# Mutations in a nanobody directed at a stress responsive A/B barrel protein

The target is Stress responsive A/B Barrel Domain-containing protein.

Target sequence: MITHIVFFKLMDRSSRNIEKARDVLLSMSGKIPQLRHLEVGVDVLRSERSYDLALVTKFDSLEDLQAYQAHPVHVDVTKYIASVIESAVAVDYESEI

Starting nanobody, numbered sequentially along the chain: QVQLQESGGGLVQAGGSLRVSCAASGRTSILNEMAWFRQAPGKEREFLAAMDRDGNTKYGDSVRGRFTISRDYAKNSVDLQLDGLRPEDTAVYYCAANIYDLLSTNPGVYLYWGQGTQVTVSS

Backbone model:
């Protein structure tokens, strides 16, 4: 199983904008067959090194991760996310769950 | 906001070479993969080459060994050197960009596109 984690930092870091981005990410729930797990968290520590949002997703394989990224629902969500983020970082790793 | 602008297209004889270039402007700090596609009339867009921010590359099978992708990360530009051109290489050449780093061959993944530059190869 592949775990795909992305941290996002928004250009405008107000609570309203963070919550909207969270809701847009969560809107993928139940719409993409390869997406085995979807979690979106809002950072609560708000330290200098903190990002604003965490996306945690799981897939059966790298092939399924690539299918998820090409899925029209994900493409639309990514268009919105790209319009509001300052930066993003990602980690992809193999996991049993 | 990201804008992509292609240049360097034109008319060339079979066996010749061209270099097409793509300049990115706007919020280019979010870009990772930059890629080239082409589209001949009545055909679907065909993947040619991609390069990510780390310099990893992928080439389409039909152009492997003839086309070479390069990037200038400081200027957020990507070039495609087209060597050994044939009449069947005649197409509009499109630059594309994305925030992902998986070197995707699927045009549907790419978020930003240029308007294209025409390459015409005469016999």
């Amino acid at each position: 199983m592949i775990t795909h984690i992305v941290f996002f930092k928004l250009m405008d870091r107000s609570s309203r904008n963070i919550e909207k981005a969270r809701d847009v990410l969560l809107s993928m729930s139940g719409k993409i067959p390869q997406l085995r797990h979807l979690e979106v968290g809002v950072d609560v520590l708000r330290s200098e090194r903190s990002y604003d949002l965490a996306l945690v997703t799981k897939f059966d394989s790298l092939e399924d991760l690539q299918a998820y990224q090409a899925h029209p629902v994900h493409v639309d969500v990514t268009k919105y996310i790209a319009s509001v983020i300052e930066s993003a970082v990602a980690v992809d790793y193999e996991s049993e769950i | 906001q990201v804008q992509l602008q292609e240049s360097g297209g034109g008319l060339v004889q079979a066996g010749g070479s061209l270099r097409v270039s793509c300049a990115a402007s706007g919020r280019t700090s979010i870009l990772n993969e930059m890629a080239w596609f082409r589209q001949a009339p009545g055909k679907e867009r065909e993947f040619l080459a991609a390069m990510d921010r780390d310099g990893n590359t992928k080439y389409g099978d039909s152009v492997r060994g003839r086309f070479t992708i390069s990037r200038d990360y400081a200027k957020n530009s990507v070039d495609l050197q087209l060597d050994g051109l044939r009449p069947e290489d005649t197409a509009v050449y499109y630059c594309a960009a994305n925030i992902y780093d998986l070197l995707s061959t699927n045009p549907g993944v790419y978020l930003y596109w240029g308007q294209g530059t025409q390459v015409t190869v005469s016999s």

All structures and effects on binding are computed predictions, not measurements.

## Ser104Asn

The first mutant replaces Ser104 in the nanobody's CDR3 with asparagine. The serine's contacts are unknown, since the starting design cannot be placed reliably on the target. Predicted affinity increases, and this mutant becomes the current lead. Asn104 rests against the target's Gln66 and hydrogen bonds to its backbone and to Gln69. The longer amide side chain probably helps anchor the loop on this helix.

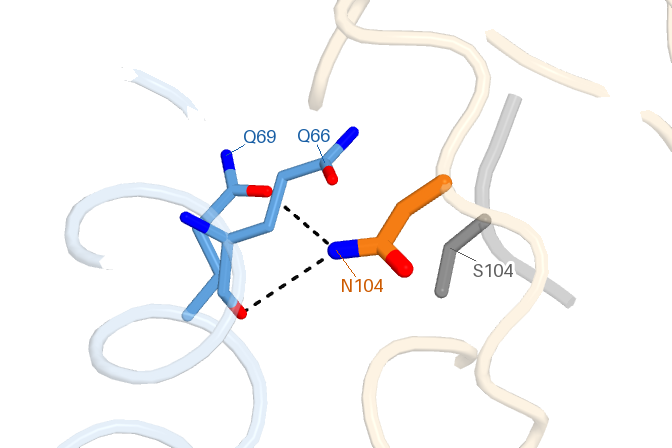
Ser104Asn beside Gln66 and Gln69, with the old side chain gray, the new one orange and target residues blue. Here and below, any dashes link polar atoms that lie close in one sampled model; the text counts only contacts that most of the models share.

## Arg27His and Leu102Gly

Arg27 in CDR1, which lies against the target's Met11 and hydrogen bonds to the backbones of Ala82 and Ile85, becomes histidine. Leu102 in CDR3, which touches the target's Leu65 and Gln69, becomes glycine. Computed binding goes down, and neither mutation is kept. His27 retains the Met11 and Ile85 contacts but misses Ala82. Gly102 makes no lasting contact, and nearby Asn104 loses its interactions, perhaps because glycine loosens the loop.

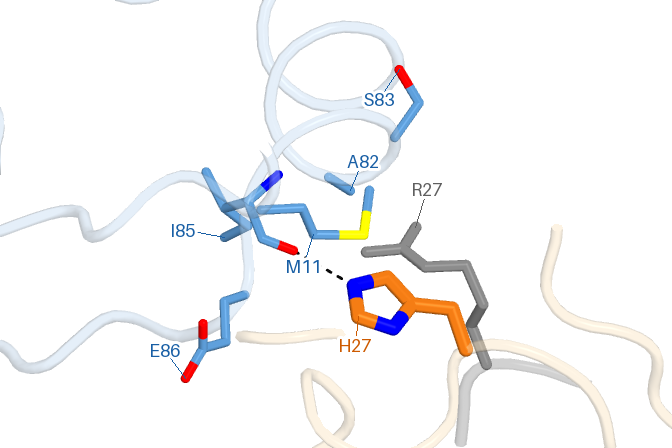
Arg27His with target residues Met11, Ala82, Ser83, Ile85 and Glu86.

## Arg27Leu and Leu102Tyr

Here Arg27, with its bonds to the target backbone, becomes leucine, and Leu102, beside the target's Leu65 and Gln69, becomes tyrosine. By the model, this mutant is far less likely to bind, so the current lead stands. No reliable complex emerges. A leucine side chain cannot donate arginine's hydrogen bonds, which may matter, but tyrosine's share of the loss is unknown.

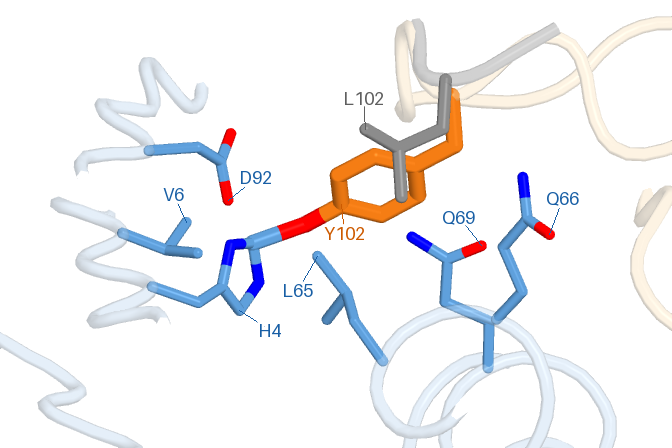
Leu102Tyr among target residues His4, Val6, Leu65, Gln66, Gln69 and Asp92.

## Leu102Phe and Tyr112Val

Phenylalanine replaces Leu102, again at the target's Leu65 and Gln69, while valine replaces CDR3's Tyr112, which grazes the target's Ala82. Predicted affinity is much lower, and the pair is discarded. The model finds no dependable placement, so contacts cannot show whether one mutation or the combination is responsible.

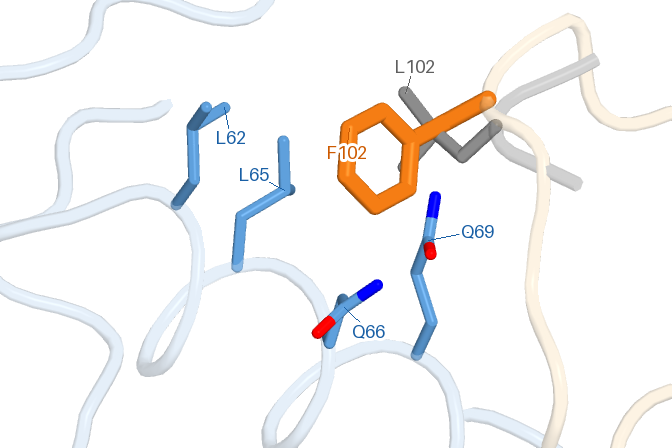
Leu102Phe with target residues Leu62, Leu65, Gln66 and Gln69.

## Tyr100Phe and Leu111Ile

In CDR3, Tyr100 lies against the target's Gln69, His74 and Thr78, hydrogen bonding to the last two, and Leu111 also touches Thr78. With phenylalanine and isoleucine in their respective places, the nanobody is expected to be a stronger binder, and both mutations are carried forward. Phe100 contacts His74 and Thr78 without hydrogen bonds, and the nanobody's Asn104 no longer rests on Gln66. Ile111, however, reaches the target's Lys79 as well as Thr78. That added packing may outweigh the losses, although neither mutation is tested alone.

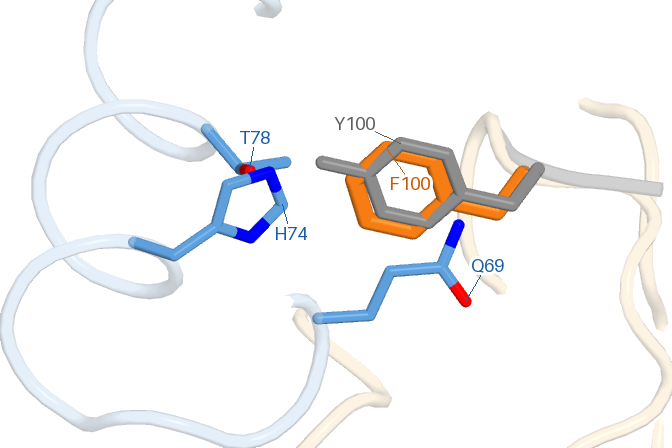
Tyr100Phe facing target residues Gln69, His74 and Thr78.

## Leu102Glu

The nanobody's Leu102, now touching the target's Leu65, Gln66 and Gln69, changes to glutamate. Predicted affinity decreases, and leucine stays. Glu102 contacts and hydrogen bonds to Gln69 but leaves Leu65 and Gln66. A carboxylate is probably a poor partner for nonpolar Leu65, and the new bond seems not to compensate.

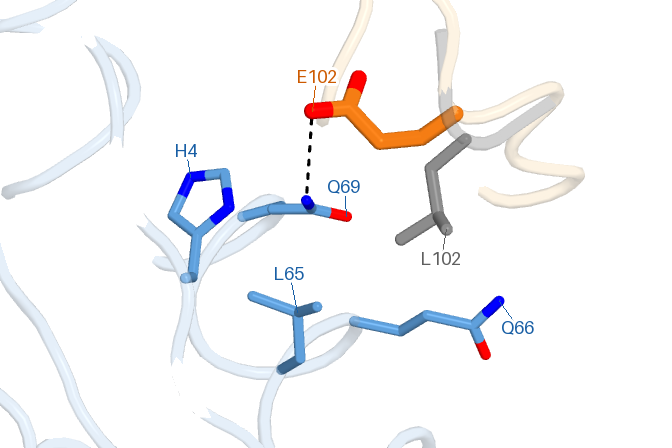
Leu102Glu near target residues His4, Leu65, Gln66 and Gln69.

## Phe100Glu

Glutamate next replaces the nanobody's Phe100, whose ring sits on the target's His74 and Thr78. Computed binding goes up, making this the current lead. Glu100 gives up Thr78 but lies against the target's Gln69 and hydrogen bonds to both Gln69 and His74. Amide and imidazole groups can donate hydrogen bonds to a carboxylate, which plausibly explains why glutamate suits this site.

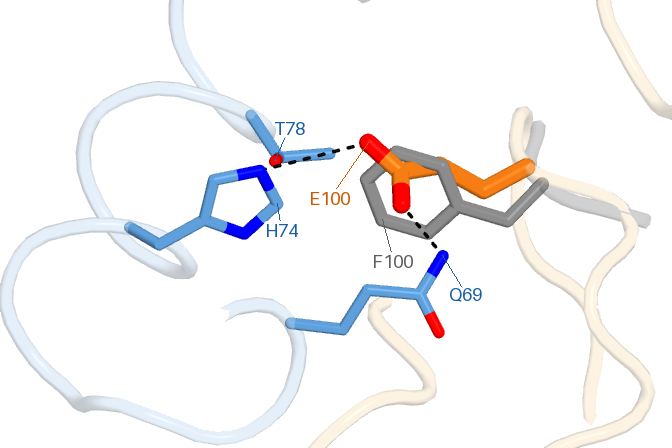
Phe100Glu with target residues Gln69, His74 and Thr78.

## Gly108Arg and Val109Ala

Two CDR3 neighbors change together: Gly108, which brushes the target's Val75, to arginine, and Val109, which contacts the target's Gln69 and Ala70, to alanine. Predicted affinity is higher, and both join the current lead. Arg108 only skims the target's Ala70, Pro72 and Val75, while Ala109 retains Ala70. These contacts do not readily explain the gain.

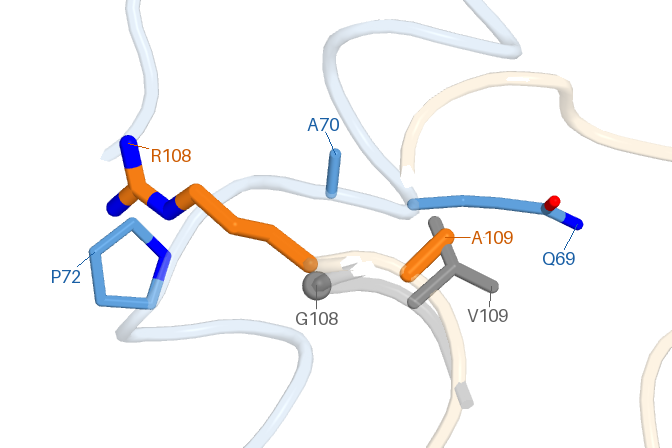
Val109Ala and Gly108Arg beside target residues Gln69, Ala70 and Pro72.

## Asp52Asn

Asp52 in CDR2, which has no persistent contact with the target, becomes asparagine. Computed binding is essentially unchanged, and the mutation is not adopted. Asn52 also stays clear of the target, suggesting that this charge matters little to the interface.

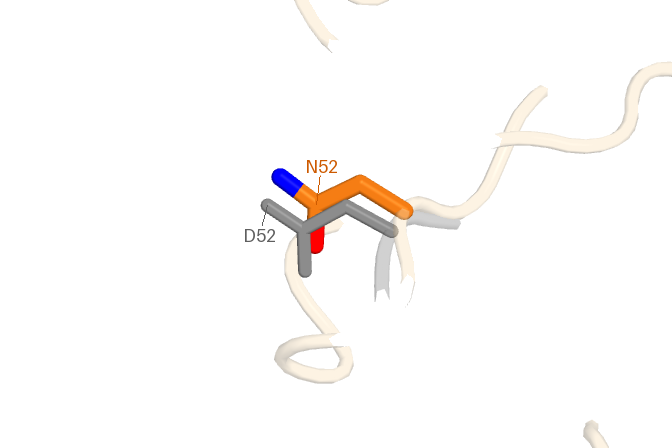
Asp52Asn, with no target residue close enough to draw.

## Leu102Gln

Glutamine replaces the nanobody's Leu102, which touches the target's Leu65, Gln66 and Gln69 and now hydrogen bonds to Gln66 through its own backbone. Predicted affinity holds about level, and the current lead is retained. Gln102 preserves the backbone bond and the Gln69 contact but no longer packs against Leu65 or Gln66. That packing thus appears dispensable here, so glutamate's earlier penalty may owe more to its charge.

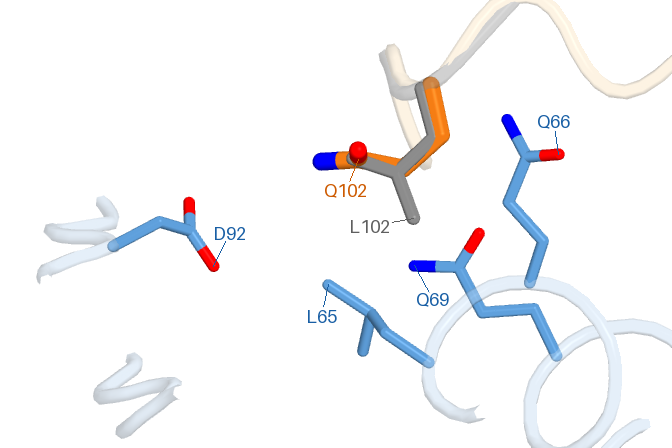
Leu102Gln with target residues Leu65, Gln66, Gln69 and Asp92.

## Arg53Lys

Lysine is substituted for Arg53, a CDR2 residue without a stable partner on the target. The mutant is expected to bind about as well as the current lead, which keeps its arginine. Lys53 finds no partner either, consistent with a conservative exchange outside the interface.

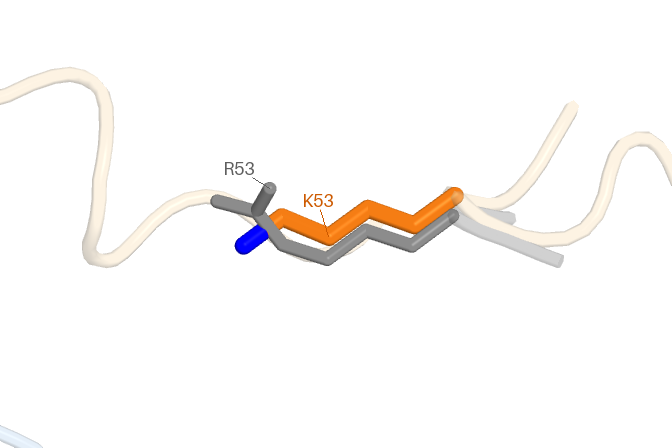
Arg53Lys, with no target residue near enough to be shown.

## Glu33Thr, Asp54Gly, Lys58Asp and Leu103Thr

This mutant combines Glu33Thr in CDR1, Asp54Gly and Lys58Asp in CDR2, and Leu103Thr in CDR3. Of the old residues, only Lys58 reaches the target, lightly touching Gln66. Predicted affinity increases, and all four mutations enter the current lead.

Thr33, Gly54 and Asp58 make no lasting contacts, but the backbone of Thr103 hydrogen bonds to the target's Gln66. The nanobody's Leu102 moves its backbone bond from Gln66 to Gln69 while ceasing to pack against the latter, and Glu100 settles against the target's His74. The nanobody's Asp101 also approaches the target's Asp92, a potentially repulsive pairing. A better seating of CDR3 may underlie the gain, though no single mutation can be credited.

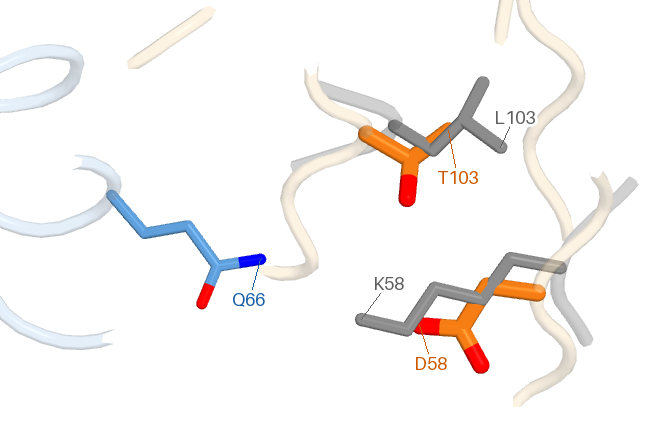
Leu103Thr and Lys58Asp with target residue Gln66.

## Ile30Thr, Asn104Gly, Arg108Asn and Tyr112Thr

Threonine replaces CDR1's Ile30, which lies on the target's Ala82 and Ile85, and glycine replaces Asn104, bonded to the target's Gln66 and Gln69. Arg108, grazing the target's Ala70 and Val75, becomes asparagine, and Tyr112, grazing Ala82, becomes threonine. The result is expected to be a much weaker binder and is set aside.

Thr30 keeps only Ile85, Gly104 scarcely reaches Gln66, Asn108 retains the light contacts, and Thr112 has none. The nanobody's Glu100 also loses its packing against His74, and Thr103 its bond to Gln66. Weakening the CDR1 and CDR3 footholds together probably accounts for the drop.

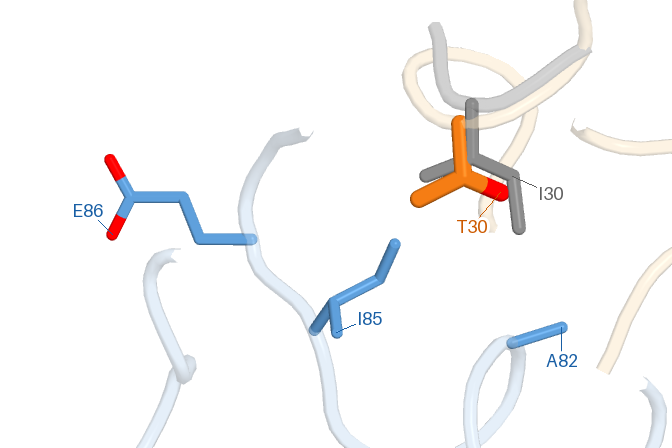
Ile30Thr beside target residues Ala82, Ile85 and Glu86.

## Ile30Leu, Ile99Lys, Leu102Ile and Ile111Leu

Leucine replaces both Ile30, on the target's Ala82 and Ile85, and Ile111, on its Thr78 and Lys79. Leu102, contacting the target's Leu65, Gln66 and Gln69, becomes isoleucine, and CDR3's Ile99, on Thr78 and Ala82, becomes lysine. Computed binding goes down sharply, leaving the current lead in place. The mutant has no trustworthy modelled complex. Lysine may bring charge into a largely nonpolar contact, but altered branching at the other positions could also contribute.

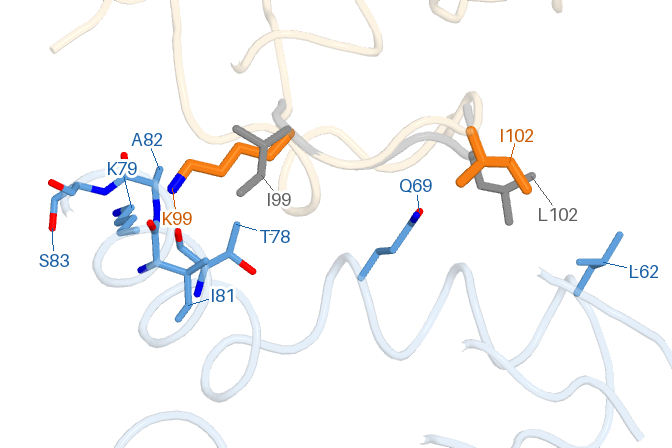
Leu102Ile and Ile99Lys laid onto the current lead's pose, with target residues including Leu62, Gln69, Thr78 and Ala82.

## Ser29His and Asn106Leu

Ser29 in CDR1, just touching the target's Glu86, becomes histidine, and Asn106 in CDR3, resting on the target's Ala70, becomes leucine. By the model, binding is about as likely as before, and neither is kept. His29 hydrogen bonds to the backbone of Glu86, and Leu106 maintains the Ala70 contact. The new bond may do little more than replace one to water.

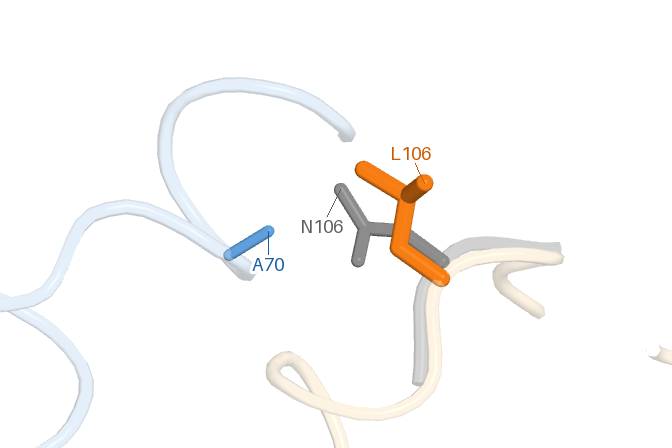
Asn106Leu next to target residue Ala70.

## Leu102Phe

Phenylalanine, now as the sole mutation, replaces the nanobody's Leu102, which lies against the target's Leu65 and Gln66 and makes a backbone hydrogen bond to Gln69. Predicted affinity hardly moves, so leucine remains. Phe102 extends the packing to the target's Leu62 but loses the bond, changes that may cancel. This tolerance suggests that the earlier loss with Leu102Phe and Tyr112Val involved the valine or the different surrounding sequence.

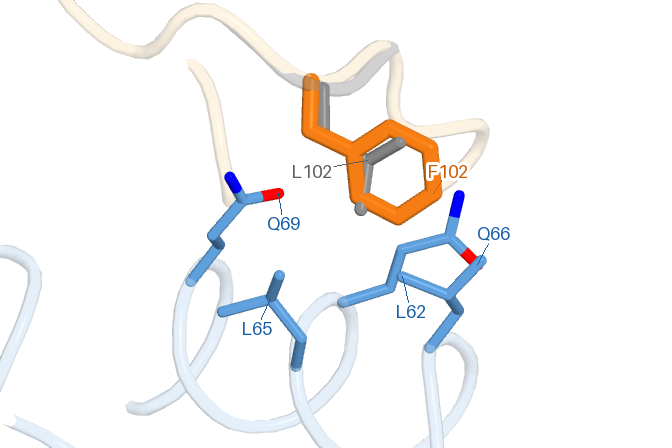
Leu102Phe among target residues Leu62, Leu65, Gln66 and Gln69.

## The final design and what the target favors

The best design is the mutant that introduces Glu33Thr, Asp54Gly, Lys58Asp and Leu103Thr. Relative to the start it also carries Tyr100Glu, Ser104Asn, Gly108Arg, Val109Ala and Leu111Ile. Its predicted affinity is far higher than the starting design's, and its interface is modelled with confidence.

Final sequence: QVQLQESGGGLVQAGGSLRVSCAASGRTSILNTMAWFRQAPGKEREFLAAMDRGGNTDYGDSVRGRFTISRDYAKNSVDLQLDGLRPEDTAVYYCAANIEDLTNTNPRAYIYWGQGTQVTVSS

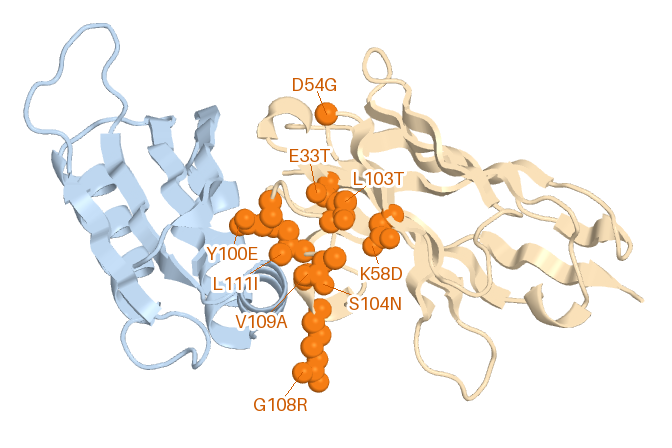
The final complex, with the target pale blue, the nanobody pale orange and side chains that differ from the start as orange spheres.

The predictions favor a CDR3 that meets the target's helical Gln66, Gln69 and His74 with polar groups. Asn104 and Glu100 have the clearest support, each from a single mutation, and the backbone at positions 102 and 103 adds hydrogen bonds. Position 102 accepts uncharged leucine, glutamine or phenylalanine, and position 106 appears to accept asparagine or leucine against the target's Ala70, which the nanobody's small Ala109 also touches.

Farther along, the favored design covers the target's Thr78, Lys79, Ala82 and Ile85 with nonpolar Ile30, Ile99 and Ile111, while its Arg27 lies on Met11 and bonds to the target backbone. These preferences are less certain because the positions change only in combination.

The predictions argue against glutamate at 102 and against combinations that remove Arg27, put glycine at 102 or 104, or disturb the three isoleucines together. Conservative mutations at CDR2 positions 52 and 53 offer no computed benefit.